Q: How does an antibody grip a surface where oily side chains lie among charged ones? Covering the oily parts is favourable, but covering a charge without giving it a partner is costly. The target is the molybdopterin synthase sulfur carrier subunit from Planctomycetia, and the binder is an antibody Fv.

Target sequence: MTLTVLLFARAKELVQRDAVSVILPPSATVGDLRSRLAAEFPQLSSLLGVCVIAVNHDFADDSRGLLPSDEIAVIPPVSGG

Starting heavy and light chains: VH: QVQLQESGPGLVKPSETLSLTCTVSGFSVTDYNLHWVRQAPGKGLEWLGVIIGGESTDYNTPFTSRLTISVDTSKNQFSLKLSSVTAADTAVYYCARENLFAFDHWGQGTLVTVSS VL: EIVLTQSPDFQSVTPKEKVTITCRASQSVYGLLHWYQQKPDQSPKLLIKHASTLVSGIPSRFSGSGSGTDFTLTINSLEAEDAATYYCQQGISRPLTFGQGTKLEIK

The two are predicted to dock like this:
């Protein structure tokens, strides 16, 4: 499945894009997404460990399963706000 | 091109059920999260609820007992039913498509008046 | 529930002036704050998404800024067609909520 992921703040700056697409297996979790993003965008790898991932307007833990229609955002800590 | 269009009766009697349909084109109702939003005359916008990927729903707290959002994939439509209406439910009702956490397309809106 | 408070509620402005509208959230919405324009008898139209991203087809005189709880919509040189009500909306948590609106009129 192909997922579109919004990037904010430092994540957006490091990638130079406000959204990215990733391909994951149909039963993938938020944890699988976090790992895939770190692999495809190595410049994000250390930041991703401290980001909160939102799915459909809820903050999600890494065990949360993903669907192709999900709205996904990577939200870095707000300290640079 | 992406379009949404509301349809349904413009007049509903108190205590009856308000029923609206949103017909969409340019995308499938199962590919996006789809919302209902209303606006009482002269007032602001109020979020009613969502159908997520054509399957699961979530409703704003005041409406959980009265609101049903459903989809008809064969007609590429999604619908709103609001039971036990009163004059306070008089509003313009909009359907809207969510993309990347924002409402990027809206229907034209349909006024529903609740009156005897 | 996240309350969004806009300021001002109403402003009468002269064409070509700069207009600033603010939106304050009762708790952090991070960057998931959106701005809509609603002209009389029309549906809302998305102008700015994600605090500062201008939507394709929207004139460049519109801009957005802010993060966390404090956000600003700016119209850099107001045109007569910009007479409308403007709403902010948070997309971080359900229930989704809108600001009360800011009505702009042209003198």
């Amino acid at each position: 499945m192909t997922l579109t992921v919004l990037l904010f703040a430092r994540a957006k700056e490091l990638v130079q894009r406000d959204a990215v697409s990733v391909i994951l297996p149909p039963s993938a979790t938020v944890g699988d997404l976090r790992s895939r993003l770190a692999a495809e965008f190595p410049q994000l790898s250390s930041l991703l460990g401290v980001c909160v991932i939102a799915v459909n307007h809820d903050f999600a833990d890494d065990s949360r399963g993903l669907l192709p229609s999900d709205e996904i955002a990577v939200i870095p800590p707000v300290s640079g706000g | 091109q992406v379009q949404l269009q509301e349809s349904g009766p413009g007049l509903v009697k108190p205590s009856e059920t308000l029923s609206l349909t949103c017909t969409v084109s340019g995308f499938s109702v199962t590919d996006y999260n789809l919302h209902w939003v209303r606006q009482a005359p002269g007032k602001g916008l109020e979020w009613l609820g969502v159908i997520i990927g054509g399957e699961s729903t979530d409703y704003n707290t005041p409406f959980t007992s009265r609101l049903t959002i459903s989809v008809d994939t064969s007609k590429n439509q999604f619908s709103l039913k609001l039971s036990s209406v009163t004059a306070a439910d008089t509003a313009v009702y909009y359907c809207a498509r969510e993309n990347l956490f924002a409402f990027d397309h809206w229907g034209q809106g349909t006024l529903v008046t609740v009156s005897s | 529930e996240i309350v969004l408070t806009q300021s001002p509620d109403f402003q009468s402005v002269t064409p070509k002036e700069k207009v600033t509208i603010t939106c304050r959230a009762s708790q952090s919405v991070y960057g998931l704050l959106h701005w809509y324009q609603q002209k009389p008898d029309q549906s809302p139209k998305l102008l700015i998404k994600h605090a500062s991203t201008l939507v394709s087809g929207i004139p460049s005189r519109f801009s957005g800024s802010g993060s966390g709880t404090d956000f600003t919509l700016t119209i850099n040189s107001l045109e007569a067609e910009d007479a409308a009500t403007y709403y902010c909306q948070q997309g971080i948590s359900r229930p989704l909520t809108f600001g009360q609106g800011t009505k702009l009129e042209i003198k």

A: We can compare variants step by step, each against the running best. All structures and effects here come from computation, not experiment. Positions are numbered sequentially along each chain, not by an antibody scheme.

Q: Does light-chain L to N at position 96, in CDR-L3, damage the interface?

A: Yes, binding is predicted to suffer. The swap trades a hydrophobic side chain for a polar amide, but neither version can be placed reliably on the target, so contacts cannot explain the loss. The start remains the running best.

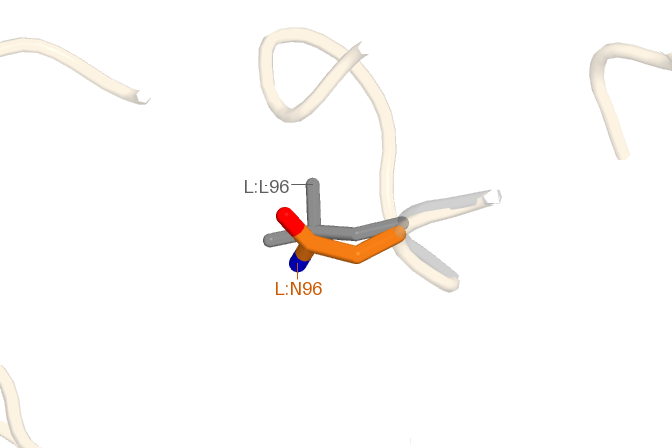
Light-chain L to N at position 96, with the old binder laid onto the new pose: the old side chain is gray, the new orange, and target residues, though none is near enough here, are blue in close-ups. These views use one predicted model apiece and draw its polar contacts as dashes; the description keeps to bonds found in a majority of the models.

Q: If we make heavy-chain N to H at position 33, in CDR-H1, do we lose affinity?

A: Yes, predicted affinity falls. A larger ring replaces a small amide, though the binding geometry is too uncertain to say why that hurts. Asparagine stays.

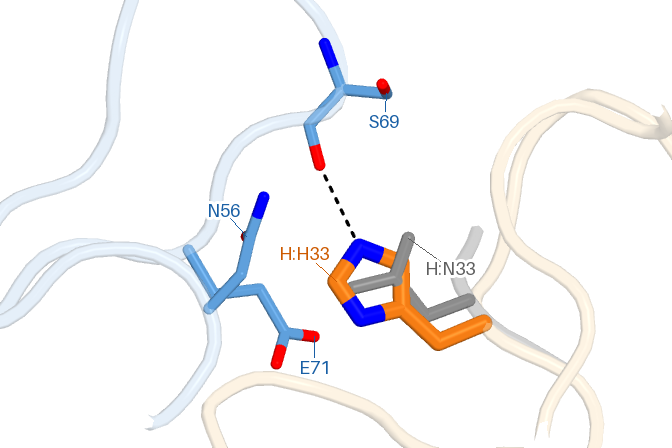
Heavy-chain N to H at position 33, with target N56, S69 and E71.

Q: Take heavy-chain F to Y at position 101 together with light-chain S to Y at position 28. Stronger or weaker?

A: Neither; modelled binding is comparable to before. The swaps add a hydroxyl in CDR-H3 and an aromatic ring in CDR-L1. With the pose still unsettled, this says little about either position, and neither swap is kept.

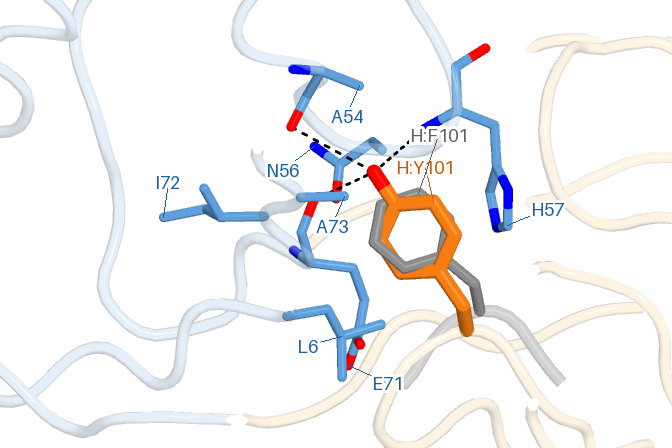
Heavy-chain F to Y at position 101, with target residues including L6, A54, H57 and E71.

Q: Does heavy-chain E to Y at position 98, with light-chain R to N at position 94, retain, exceed or fall short of the running best's binding?

A: It falls short in the prediction. CDR-H3 loses a negative charge and CDR-L3 a positive one. There are no dependable contacts to inspect, and the two effects cannot be separated. Both swaps are dropped.

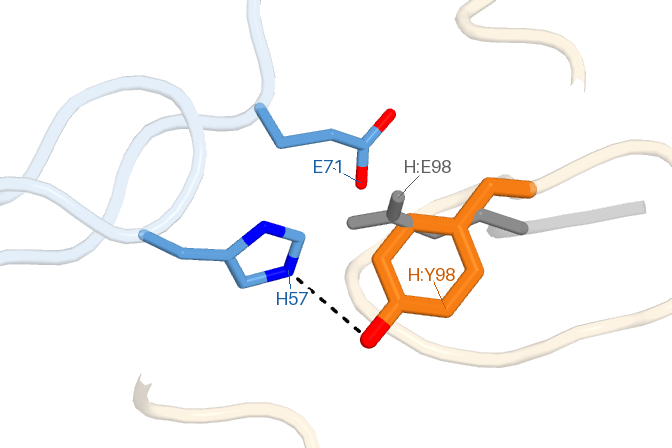
Heavy-chain E to Y at position 98, with target H57 and E71.

Q: Judge heavy-chain G to Y at position 53, in CDR-H2: does binding drop?

A: Yes, it is expected to drop. Tyrosine adds bulk and restricts a backbone that glycine leaves flexible, but without a trustworthy pose the cause stays open. We still work from the start.

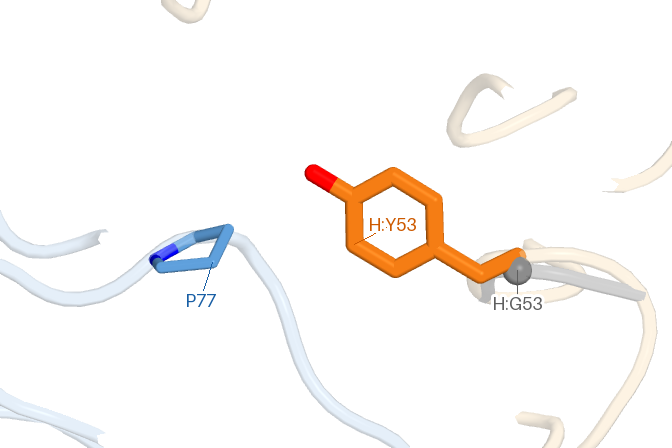
Heavy-chain G to Y at position 53, with target P77 and the old binder laid onto the new pose.

Q: What's the verdict on heavy-chain L to S at position 100, in CDR-H3?

A: Favourable: predicted binding improves, and this becomes the running best. Where the leucine version has no clear placement, this one settles onto the target, with the backbone of heavy-chain S100 hydrogen-bonding to target E71. Since the bond uses the main chain, the smaller side chain may help by letting the loop sit against that acid.

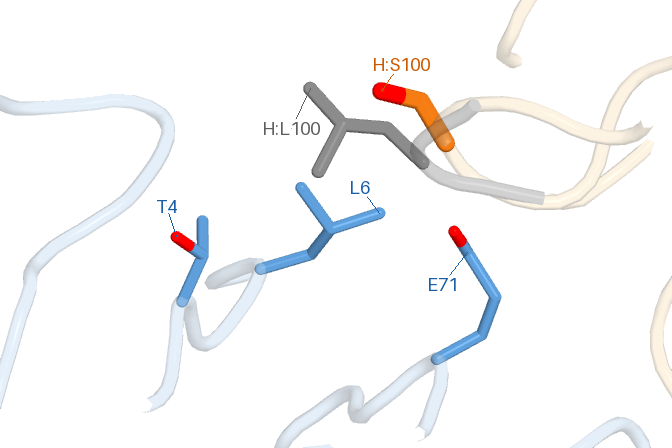
Heavy-chain L to S at position 100, with target T4, L6 and E71.

Q: Would heavy-chain S to R at position 100, plus light-chain R to Y at position 94, harm the interface?

A: Yes, computed binding suffers. Heavy-chain R100 keeps the backbone bond to target E71 and adds contact with target L6, while light-chain H50 gains contact with target L6 and loses it with F8.

Light-chain Y94, like the arginine, bonds to the backbone of target N56 and lies against H57, and it also presses on N56. However, the salt bridge to target D58 and the main-chain bond with H57 disappear. Those losses may outweigh removing a positive charge near target R64, although neither swap is tested alone. Both are discarded.

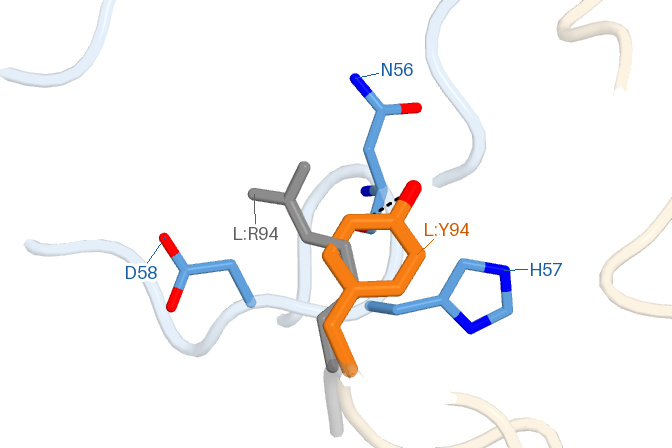
Light-chain R to Y at position 94, with target N56, H57 and D58.

Q: Do we lose affinity with heavy-chain D to N at position 31, in CDR-H1?

A: No, predicted affinity is kept. Acid and amide alike only graze target S69, so the charge seems to matter little at this edge. The running best keeps its aspartate.

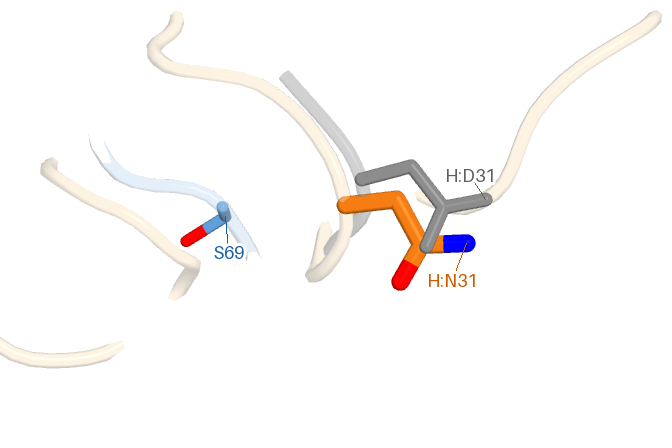
Heavy-chain D to N at position 31, with target S69.

Q: Would light-chain Y to D at position 30, in CDR-L1, give a stronger or weaker binder?

A: Weaker, by prediction. The tyrosine rests on a hydrophobic patch formed by target F59, I75 and V78, and with aspartate the complex no longer has a reliable arrangement. A short, charged side chain is probably a poor cover for that surface. Tyrosine stays.

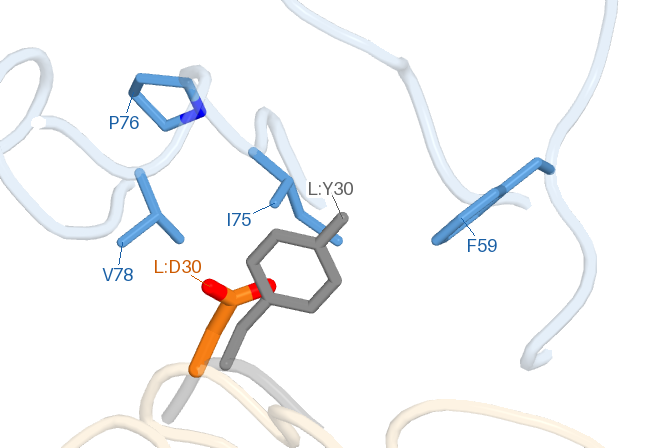
Light-chain Y to D at position 30, with target F59, I75, P76 and V78.

Q: How does heavy-chain E to T at position 98, with light-chain S to H at position 93, compare with the running best?

A: Its predicted binding exceeds it by a wide margin, and both swaps carry forward. Heavy-chain E98 hydrogen-bonds to target H57 but also crowds target E71, putting like charges together. Neutral threonine gives up the H57 bond and bonds to E71 instead. Heavy-chain N33 and the backbone of heavy-chain N99 also gain bonds to that acid, and heavy-chain S100 meets target L6.

In CDR-L3, the serine only brushes target H57, whereas the histidine lies against target F59. Relieved repulsion and added packing are both plausible causes, and this step cannot divide the credit.

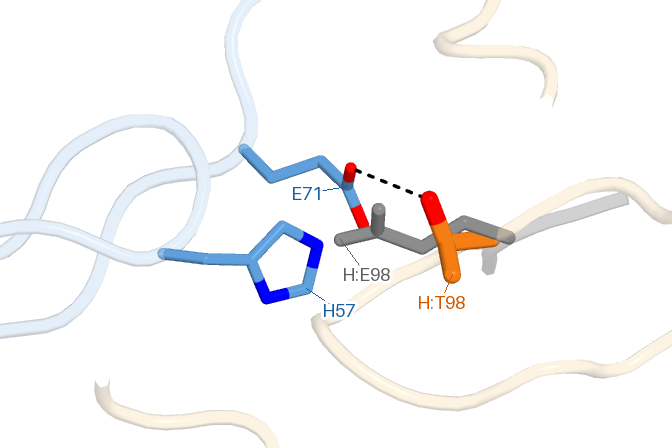
Heavy-chain E to T at position 98, with target H57 and E71.

Q: Judge light-chain G to E at position 31, in CDR-L1: does binding fall?

A: No, modelled binding climbs, giving a new running best. Glycine hardly reaches target F8. Glutamate rests against that ring, hydrogen-bonds to the backbone of target A9 and forms a salt bridge with K12 on a target helix. Its carbon stem and charged tip both find suitable partners, which apparently outweighs light-chain H50 losing contact with target L6.

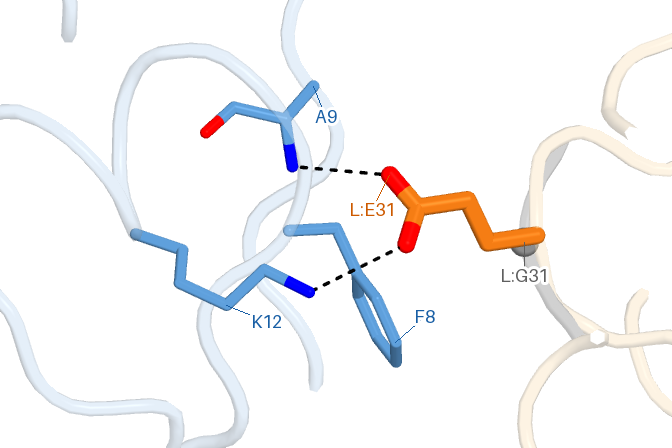
Light-chain G to E at position 31, with target F8, A9 and K12.

Q: What's the verdict on heavy-chain F to H at position 101, with light-chain I to Y at position 92?

A: Unfavourable, with far weaker predicted binding. In the running best, heavy-chain F101 nestles among target L6, A54, H57, E71, I72 and A73, mostly strand residues, and its backbone bonds to E71. Light-chain I92 shares a main-chain bond with target D58 and leans on F59.

After the swaps, no dependable pose remains. Histidine may be too polar for the phenylalanine's niche, or tyrosine too bulky in place of isoleucine, or both. Neither is kept.

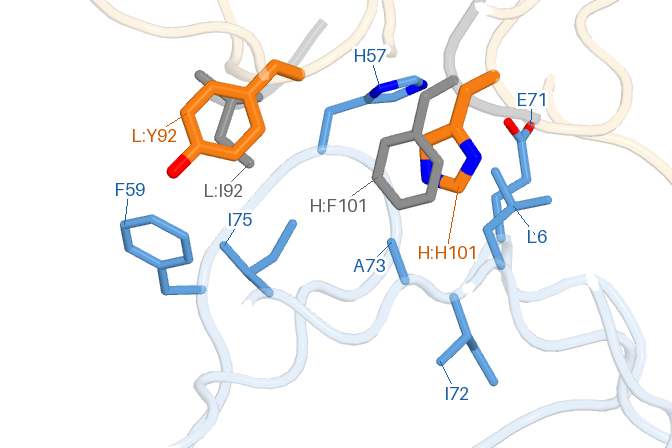
Heavy-chain F to H at position 101 and light-chain I to Y at position 92, with target residues including L6, H57, F59 and E71.

Q: Can you tell me whether light-chain L to E at position 32, in CDR-L1, damages the interface?

A: Yes, binding is expected to suffer badly, so leucine stays. Either side chain touches target F8, but with glutamate, light-chain H50 leaves F8, light-chain E31 loses its bond to target A9, and heavy-chain N99 loses its backbone bond to target E71. A charge against an oily ring, next to another binder acid, may unsettle the wider interface.

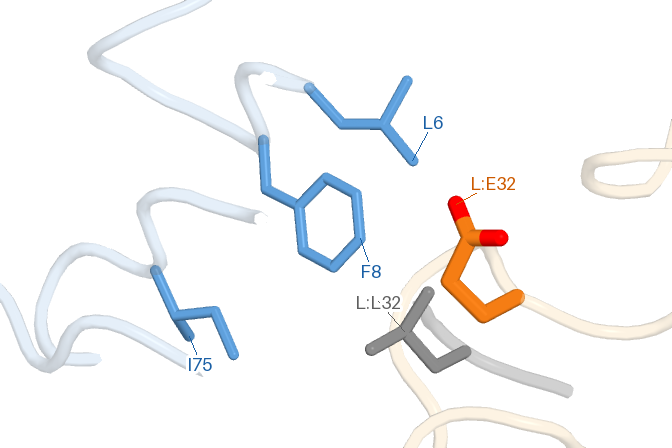
Light-chain L to E at position 32, with target L6, F8 and I75.

Q: If we make heavy-chain T to S at position 98 and S to P at position 100, do we lose affinity?

A: Yes, computed affinity falls steeply, and both swaps are set aside. Serine preserves the bond to target E71 but lacks the contact that threonine makes with target H57 in the running best. Proline touches target L6 and E71, yet the backbone bonds from heavy-chain positions 99 and 100 to E71 vanish, even as heavy-chain N33 gains packing there. Proline has no backbone NH to donate, which offers a likely explanation, though serine may contribute too.

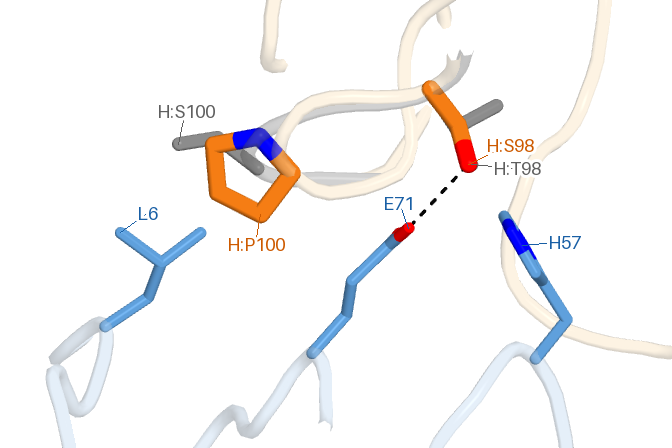
Heavy-chain S to P at position 100 and T to S at position 98, with target L6, H57 and E71.

Q: With light-chain L to I at position 96, would you call the binder stronger or weaker?

A: Weaker, as modelled. Both isomers sit against target H57, so the contacts do not explain the difference. Since asparagine also fares worse here, leucine's particular shape may matter, and it stays.

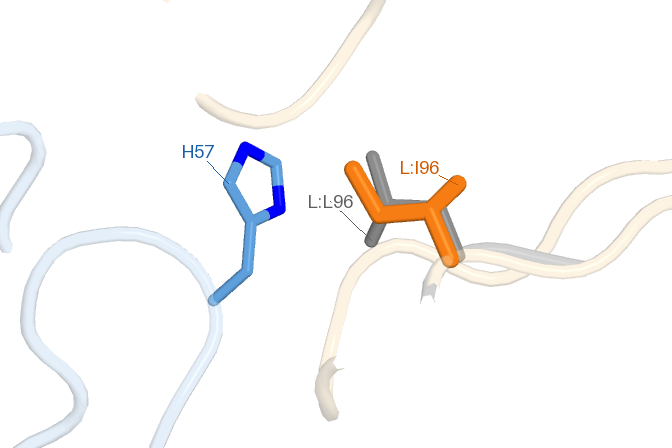
Light-chain L to I at position 96, with target H57.

Q: Does heavy-chain D to N at position 31, with Y to H at position 32 of that chain, retain, exceed or fall short of the running best's binding?

A: It is predicted to retain it. Both CDR-H1 positions merely skim target S69 before and after, consistent with a tolerant rim. The running best is unchanged.

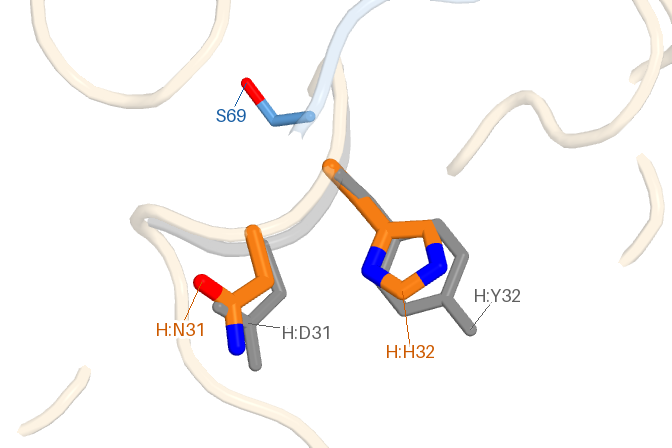
Heavy-chain D to N at position 31 and Y to H at position 32, with target S69.

Q: Which design comes out best overall?

A: The one combining heavy-chain E to T at position 98 and L to S at position 100 with light-chain G to E at position 31 and S to H at position 93. It is predicted to bind far better than the start, and its interface is modelled with confidence.

Its sequence: VH: QVQLQESGPGLVKPSETLSLTCTVSGFSVTDYNLHWVRQAPGKGLEWLGVIIGGESTDYNTPFTSRLTISVDTSKNQFSLKLSSVTAADTAVYYCARTNSFAFDHWGQGTLVTVSS VL: EIVLTQSPDFQSVTPKEKVTITCRASQSVYELLHWYQQKPDQSPKLLIKHASTLVSGIPSRFSGSGSGTDFTLTINSLEAEDAATYYCQQGIHRPLTFGQGTKLEIK

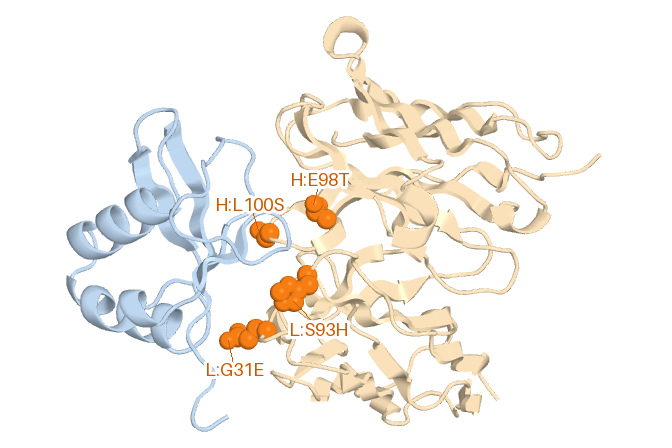
The whole final complex, with the target pale blue, the binder pale orange and the side chains that differ from the start as orange spheres.

Q: So what does this target want from a binder?

A: The predictions favour neutral hydrogen-bond donors around target E71: heavy-chain N33 and T98, and the backbone of heavy-chain positions 99 to 101, with a small serine at 100. They favour hydrophobic or ring-shaped cover nearby, with heavy-chain F101 on the strands, light-chain Y30, I92 and H93 around target F59, light-chain L32 and H50 on target F8, and light-chain L96 on target H57. Charges suit places with an opposite partner, as light-chain E31 has in target K12 and light-chain R94 has in target D58.

They disfavour acids at light-chain positions 30 and 32, and even isoleucine at light-chain 96. Less certainly, because those swaps come in pairs, they argue against an acid at heavy-chain 98, proline at 100 and histidine at 101.